Client: My target is the leucine-responsive regulatory protein, an Lrp/AsnC family transcriptional regulator: MNLDKYDRMLLDALLHNGRASFAQLAKLVNLSAPAVAERVAKLEASGVITGYEAKVDLSKVGLPIQCMIELRMASHGNQQAYDDLWKIPELIQCYRVTGDPCVIMRAAVDSMPHLEDLINRIAQFGFSKTSIVLSTGVERSLPSGHLQPQGKQERTPVKNRADA

The starting design is a 75-residue minibinder: GLSEKSLKFLALIIVVMNNQEYMENPKEAAKEVKKEGSKILSKKEMKGLLKSFKKEYKVKNYQKGFLKELKKELS

A model of the two together, with the target as the first chain:
């Protein structure tokens, strides 16, 4: 699917405000609301937009401890082991990766006993290394500037934000 | 309640205590916890949290060496 300049503008707007109305989007991109609705529907139907969800501050919902877990599976060819791993409810992101660890995961837990229990459950799959997340620097859905409509992406100097 | 920074430090202790390589190298493990903990807490704060942790956490024998070395590092 080829994204024209309006598709890119609509995607960028929705990435900043997923609750933007078609009227708000229409004003932003200088299209009619029906034209916006049609384009958004096509982006959804084609799978360019895979869904919408609220962003949540985990510490404010009782999950103040985040960790990154690197895991080298004991059973490399066992798809059932991966399927069982994916069912662990504390895991919020899971990636099969190349290199020495087979899987890299992010998890969230509510307490130190909960963390210890998770570590012990992960250890049943192989050898793991857990790192505590001290802070989050940036969370973006796309690389900065990827949706610019001018044909070339500008390289923007990266600034450290003093955000929590 | 414990502050978020305090919870992260205690969580770091849990992570290290459940890592076989670190428990086989308790002096190195203690130095790592001090180094990483110092990114978010003062030495005094870490020392106080370690004292509270040892009162509440049921430590296994193979973990005692690490906790002794960490106490030394935070002295």
């Amino acid at each position: 699917m080829n994204l024209d300049k309006y598709d890119r503008m609509l995607l960028d707007a929705l990435l900043h405000n997923g609750r933007a109305s078609f009227a708000q989007l229409a004003k932003l991109v200088n299209l009619s609301a029906p034209a916006v609705a049609e384009r958004v529907a096509k982006l959804e139907a084609s799978g360019v937009i895979t869904g919408y969800e609220a962003k949540v501050d985990l510490s404010k919902v009782g999950l103040p401890i985040q960790c990154m877990i690197e895991l080298r599976m004991a059973s490399h060819g066992n798809q059932q082991a991966y399927d069982d791993l994916w069912k662990i409810p504390e895991l919020i992101q899971c990636y099969r990766v190349t290199g020495d660890p087979c899987v890299i995961m992010r998890a969230a837990v509510d307490s130190m006993p909960h963390l210890e229990d998770l570590i012990n459950r992960i250890a049943q799959f192989g050898f793991s290394k857990t790192s505590i997340v001290l802070s989050t620097g940036v969370e973006r859905s796309l690389p900065s500037g990827h949706l610019q409509p001018q044909g070339k992406q500008e390289r923007t100097p990266v600034k450290n934000r003093a955000d929590a | 309640g414990l502050s978020e920074k305090s919870l992260k430090f205690l969580a770091l202790i849990i992570v290290v205590m459940n890592n076989q390589e670190y428990m086989e190298n308790p002096k190195e493990a203690a130095k790592e916890v001090k180094k990483e903990g110092s990114k978010i807490l003062s030495k005094k704060e870490m020392k106080g949290l370690l004292k509270s942790f040892k009162k509440e956490y049921k430590v296994k024998n193979y973990q005692k060496g690490f906790l002794k070395e960490l106490k030394k590092e935070l002295s």

Where does it sit?

Consultant: Its first helix lies against a target helix carrying Met112, Leu115 and Glu116, and a strand carrying Thr130 and Ile132. Target Pro64, Ile65 and Leu134 extend this largely hydrophobic surface. All structures and outcomes here are computed predictions, not measurements.

Client: The first step is Val15→Phe/Asn18→Ala. In that binder helix, Val15 rests on target Thr130 and Ile132, and Asn18 hydrogen-bonds to target Glu116. Is the variant predicted to bind more strongly?

Consultant: No, far more weakly, with no reliable placement on the target. Crowding by the ring or loss of the hydrogen bond could be responsible. The starting design stays.

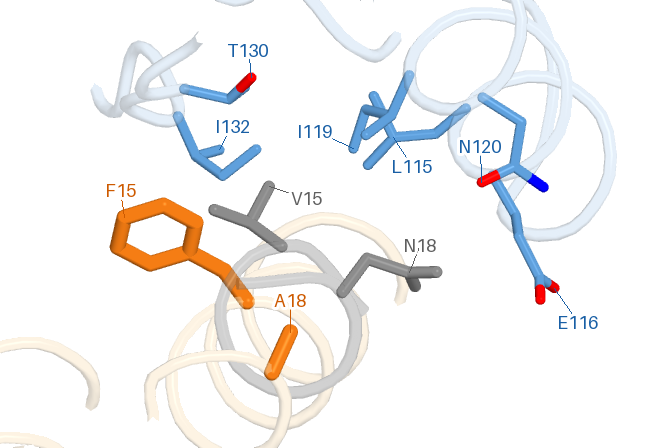
Val15→Phe/Asn18→Ala near target Glu116, Thr130 and Ile132, with old side chains gray, new ones orange and target residues blue. In every panel, a dashed line is a polar contact in that particular model; the discussion ignores those that don't recur across predictions.

Client: Binder Tyr57, in a loop, hydrogen-bonds to target Glu116. Should Tyr57→Trp make the binder stick better?

Consultant: Yes, predicted binding improves, and this becomes the best design so far. Trp57 trades the hydrogen bond for packing against target Met112, Pro113 and Glu116. Its broader ring probably covers that patch better.

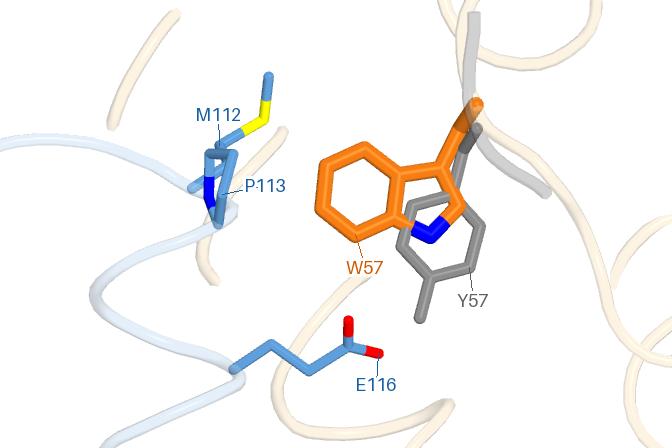
Tyr57→Trp beside target Met112, Pro113 and Glu116.

Client: Trp57→Gly takes that ring off the target helix. Is predicted binding up, down or flat?

Consultant: Down, so Trp57 stays. Glycine makes no lasting target contact. New contacts elsewhere, including a salt bridge from binder Lys55 to target Glu116, apparently cannot replace the ring.

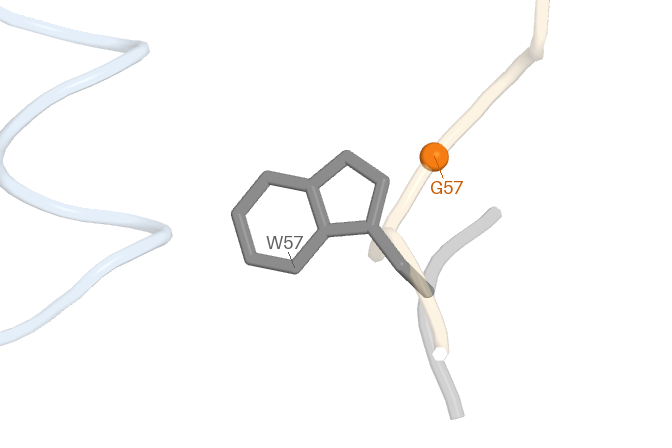
Trp57→Gly, with the old binder laid onto the new pose.

Client: In the first helix, Glu4 hydrogen-bonds to target Ser59, while Val15 meets the target strand. With Glu4→Asn/Val15→Pro, do we lose affinity?

Consultant: Yes, predicted affinity falls sharply, and the binder's position becomes uncertain. Proline lacks the backbone NH that a helix uses and may distort this one, though the Glu4 swap could contribute.

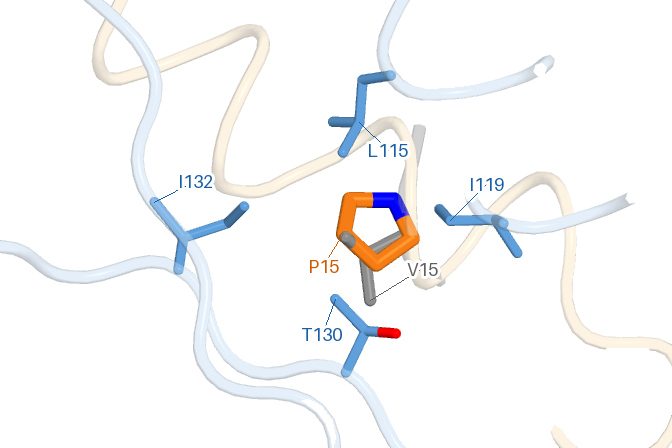
Val15→Pro laid onto the earlier design's pose, near target Leu115, Ile119, Thr130 and Ile132.

Client: Val15→Phe/Glu73→Asn changes the same valine and a fifth-helix residue with no regular target contact. Is this a stronger binder?

Consultant: No, it is predicted to be much weaker, without a dependable binding arrangement. Both Phe15 variants fare badly, suggesting too little room for the ring, although neither isolates it.

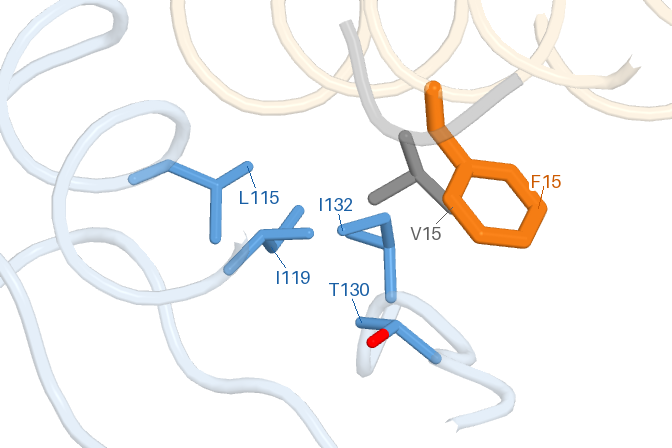
Val15→Phe among target Leu115, Ile119, Thr130 and Ile132.

Client: Does Asn18→Ile/Lys39→Leu help it stick? Asn18 bonds to target Glu116, and Lys39, in the third helix, lies against target Leu134.

Consultant: No, modelled binding gets far worse. Leu39 still touches Leu134, but Ile18 meets target Ile119 instead of Glu116, and binder Ile14 loses target Leu115 and Glu116. Removing a polar partner from that carboxylate is a plausible cause, though the swaps are not separated.

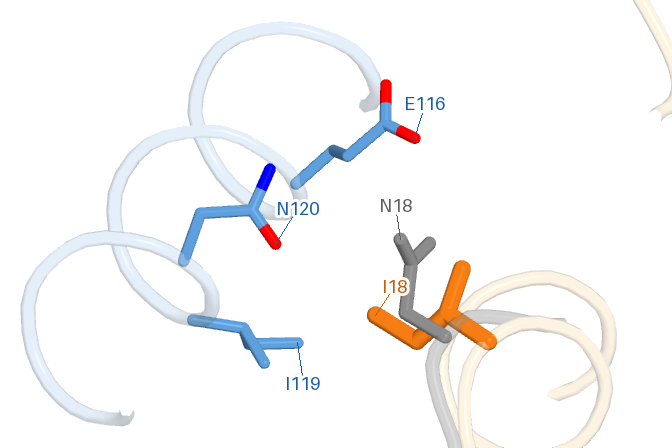
Asn18→Ile near target Glu116, Ile119 and Asn120.

Client: Leu12 in the first helix grazes target Ile132, and Lys54 in the fourth has no consistent target contact. Up, down or flat for Leu12→Met/Lys54→Met?

Consultant: Essentially flat in the prediction, so neither is kept. Met12 packs against target Ile132 and Leu134, while Met54 gains no contact. The added packing brings no evident benefit.

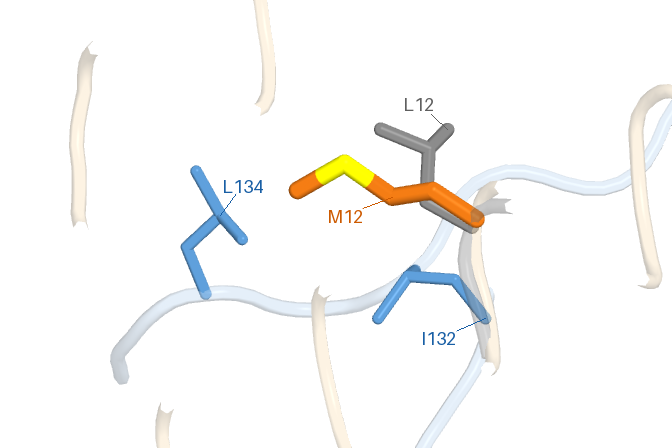
Leu12→Met beside target Ile132 and Leu134.

Client: Ala11, in the first helix, nestles against target Ile65 and Ile132. Does Ala11→Thr cost affinity?

Consultant: Yes, predicted affinity falls. Thr11 touches target Ile65 and Leu115, while binder Lys8 loses target Ile132 and binder Lys39 loses target Leu134. The larger, branched side chain may nudge the binder away from that edge.

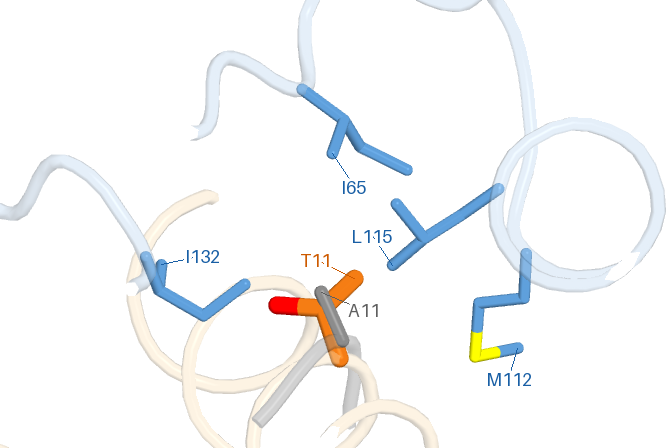
Ala11→Thr among target Ile65, Met112, Leu115 and Ile132.

Client: Glu4→Leu/Trp57→Leu replaces the partner of target Ser59 and the ring over target Met112, Pro113 and Glu116. Is that variant stronger?

Consultant: No, it is computed to be far weaker, and no convincing complex emerges. Leucine probably covers less of the patch than tryptophan, but the Glu4 swap may share the blame.

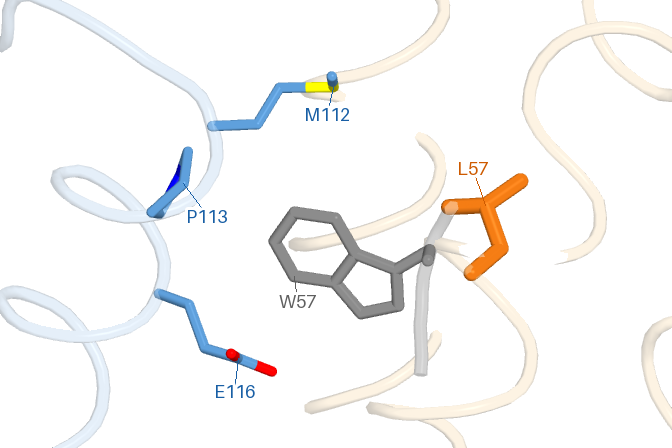
Trp57→Leu laid onto the earlier design's pose, beside target Met112, Pro113 and Glu116.

Client: Asn18→Gln lengthens the side chain that bonds to target Glu116. Does the binder hold on better?

Consultant: No, predicted binding worsens. Gln18 hydrogen-bonds to the target at Asn120 and the Glu116 backbone, and packs against Glu116 and Ile119. Those contacts do not explain the decline; perhaps the shorter amide fits the spacing better.

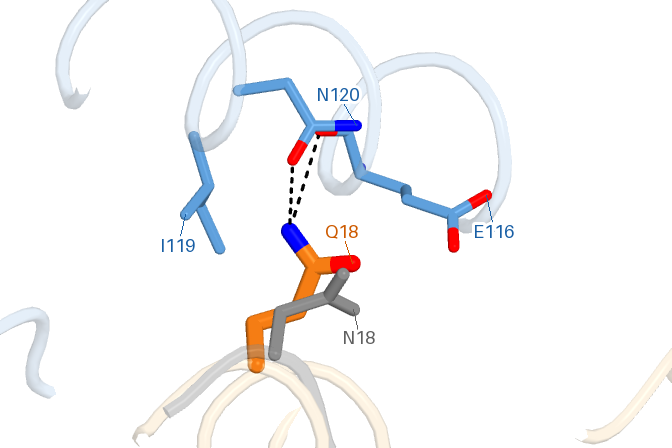
Asn18→Gln with target Glu116, Ile119 and Asn120.

Client: Glu4→Thr/Leu7→Phe alters first-helix residues touching target Ser59 and Pro64, respectively. Up, down or flat?

Consultant: Far down in the prediction, with no trustworthy pose to inspect. Phenylalanine may be too bulky beside Pro64, or threonine too short to reach Ser59.

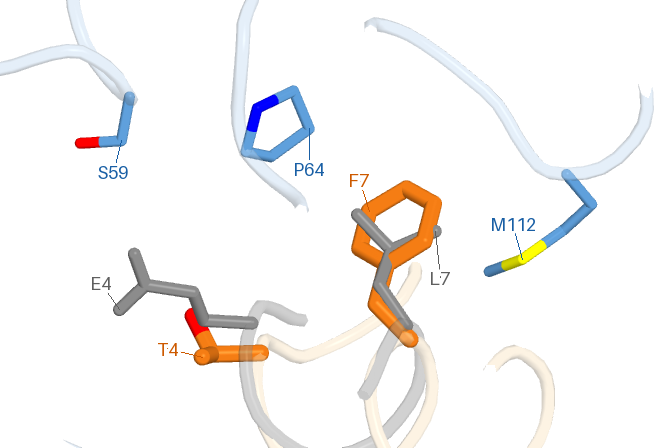
Glu4→Thr/Leu7→Phe near target Ser59, Pro64 and Met112.

Client: Val15 sits on target Thr130 and Ile132, and Asn19, in the following loop, has no stable target contact. If we make Val15→Ala/Asn19→Asp, do we lose affinity?

Consultant: No, we gain predicted affinity, and both swaps join Trp57 in the best design so far. Ala15 keeps both contacts, and Asp19 brushes target Ser128, Lys129 and Thr130. Binder Gln20 now packs against target Phe127 and hydrogen-bonds to the target backbone at Gly126 and Ser128. A smaller residue 15 may let this region settle against the strand, but either swap could be responsible.

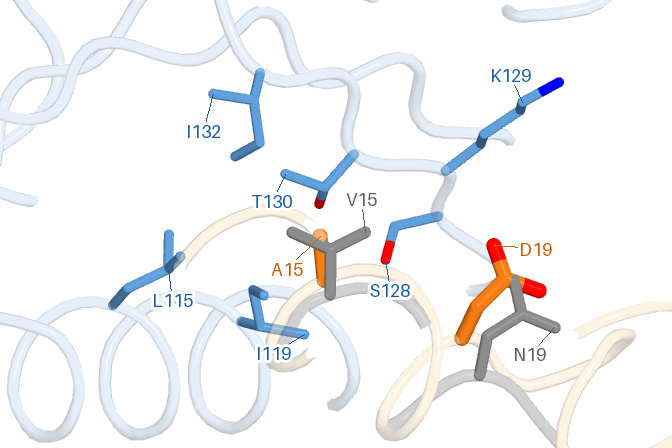
Val15→Ala/Asn19→Asp along target Ser128, Lys129, Thr130 and Ile132.

Client: Binder Leu7 now touches target Pro64 and Ile65. Its neighbour Lys8 lies along target Ile132 and Leu134, bonding to the latter's backbone. Is Leu7→Lys/Lys8→Arg a stronger binder?

Consultant: No, it is predicted to be much weaker. Lys7 shifts to target Met112, and Arg8 retains only the Leu134 packing. Binder Asp19 gains a salt bridge to target Lys129, but binder Gln20 loses its backbone partners. A charge at position 7 probably suits the hydrophobic patch poorly, and the lost Lys8 bond may also matter.

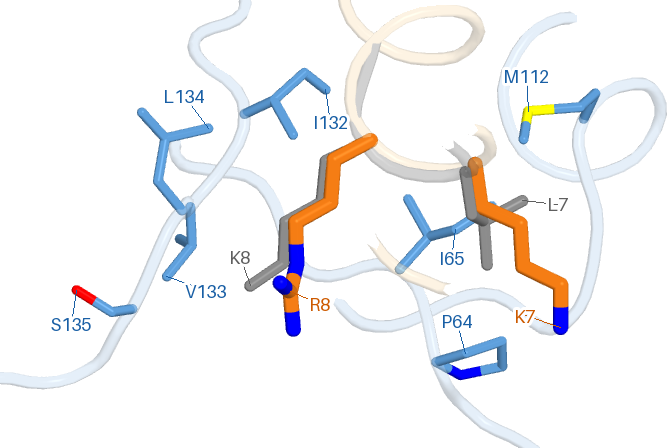
Leu7→Lys/Lys8→Arg near target Pro64, Ile65, Met112, Ile132 and Leu134.

Client: Lys8→Trp/Phe53→Leu changes that same lysine and a fourth-helix ring resting on target Met112. Does it stick better?

Consultant: No, expected binding is far worse, and the binder cannot be placed with confidence. Tryptophan may not reproduce lysine's slender reach to the backbone, and leucine may cover Met112 less well.

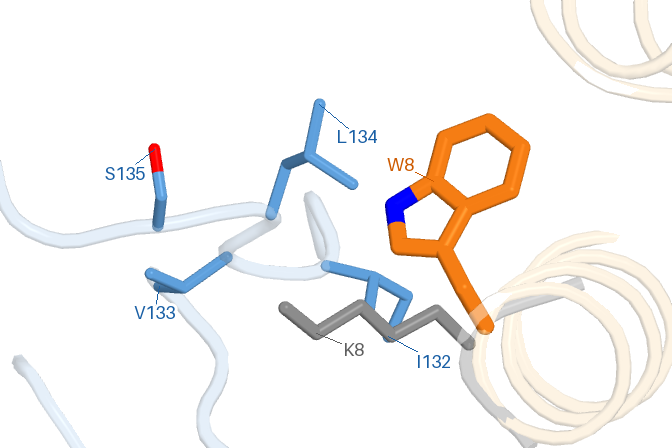
Lys8→Trp beside target Ile132, Val133, Leu134 and Ser135.

Client: Ala29 and Met46, in the binder's third and fourth helices, make no sustained target contact. Up, down or flat for Ala29→Gly/Met46→Gln?

Consultant: Up, as predicted binding goes, so both enter the best design so far. Neither new residue engages the target, and the contacts do not explain the gain.

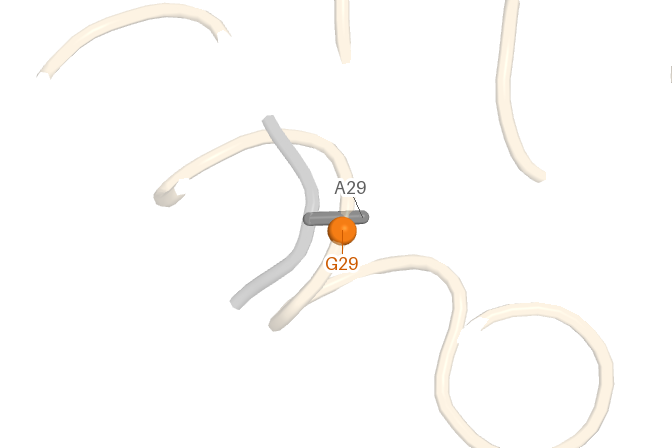
Ala29→Gly in the binder.

Client: Met17 in the first helix skims target Glu116, and Tyr62 in the fifth lightly touches target Glu116 and Asn120. Do we lose affinity with Met17→Arg/Tyr62→Leu?

Consultant: Yes, computed affinity drops steeply. Arg17 forms a salt bridge with Glu116, while Leu62 has no lasting contact. Binder Asn18 loses its hold on Glu116, and binder Ile14 loses target Met112. Arginine may be displacing a better arrangement, though the tyrosine's removal could count too.

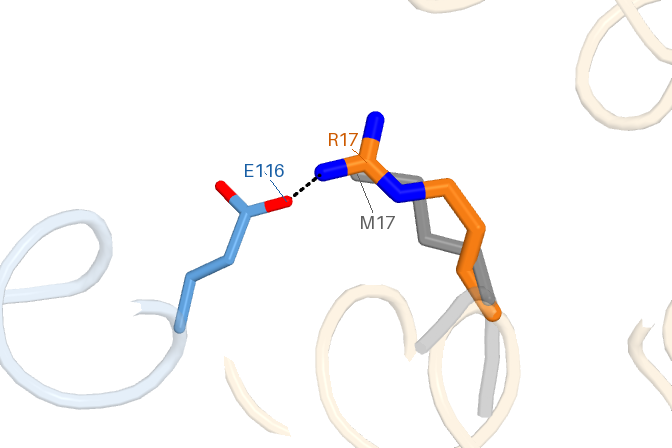
Met17→Arg beside target Glu116.

Client: Gln20, in the second helix, touches target Phe127 and bonds to the backbone on either side of it. Is Gln20→Met stronger?

Consultant: No, predicted binding is far weaker. Met20 makes no persistent contact, and target Glu116 loses a salt bridge with binder Lys60 and a hydrogen bond with binder Gln63. Methionine is similar in size but lacks the amide, which points to the backbone hydrogen bonds as important.

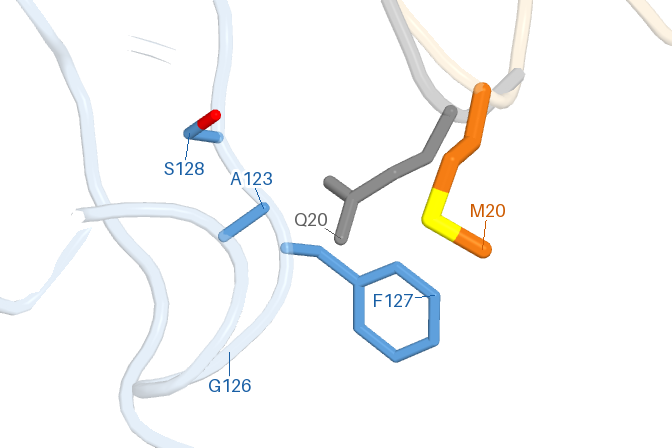
Gln20→Met near target Ala123, Gly126, Phe127 and Ser128.

Client: Which design comes out best overall?

Consultant: The one carrying Val15→Ala/Asn19→Asp/Ala29→Gly/Met46→Gln/Tyr57→Trp. It has a confidently modelled interface and is predicted to bind far better than the start: GLSEKSLKFLALIIAVMNDQEYMENPKEGAKEVKKEGSKILSKKEQKGLLKSFKKEWKVKNYQKGFLKELKKELS

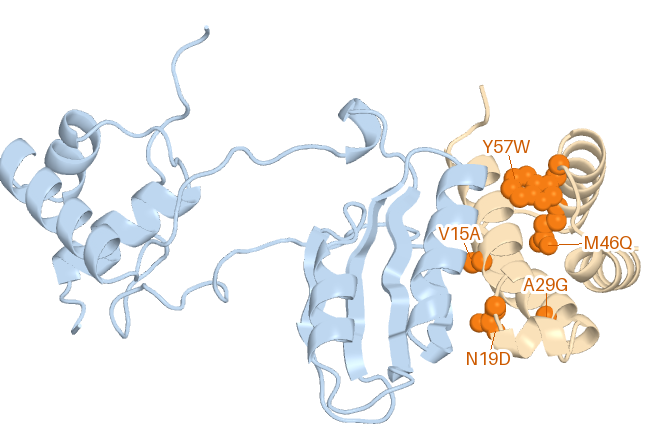
The final complex, with the target pale blue, the binder pale orange and side chains that differ from the start as orange spheres.

Client: What does this target want from a binder?

Consultant: The predictions favor a closely fitting hydrophobic helix face: Leu7 on target Pro64 and Ile65, Leu10 and Ile14 around target Met112, and small alanines at 11 and 15 against target Ile132. They favor a broad aromatic ring at 57, which joins Phe53 over target Met112. Binder Lys39 and Ile40 cover target Leu134.

Around that core, they favor polar groups with suitable reach. Binder Gln20 bonds to the target backbone at Gly126 and Ser128, and binder Lys8 does so at Leu134. The short amide of Asn18 meets target Glu116, alongside binder Lys60 and Gln63.

Single swaps argue against threonine at 11, a longer amide at 18, and removing the amide at 20 or the ring at 57. Paired swaps warn, less directly, against bulk or proline at 15, charge or a ring at 7, larger residues at 8, arginine at 17 and replacing Glu4. An added contact, even a salt bridge, does not ensure better predicted binding when existing ones are lost.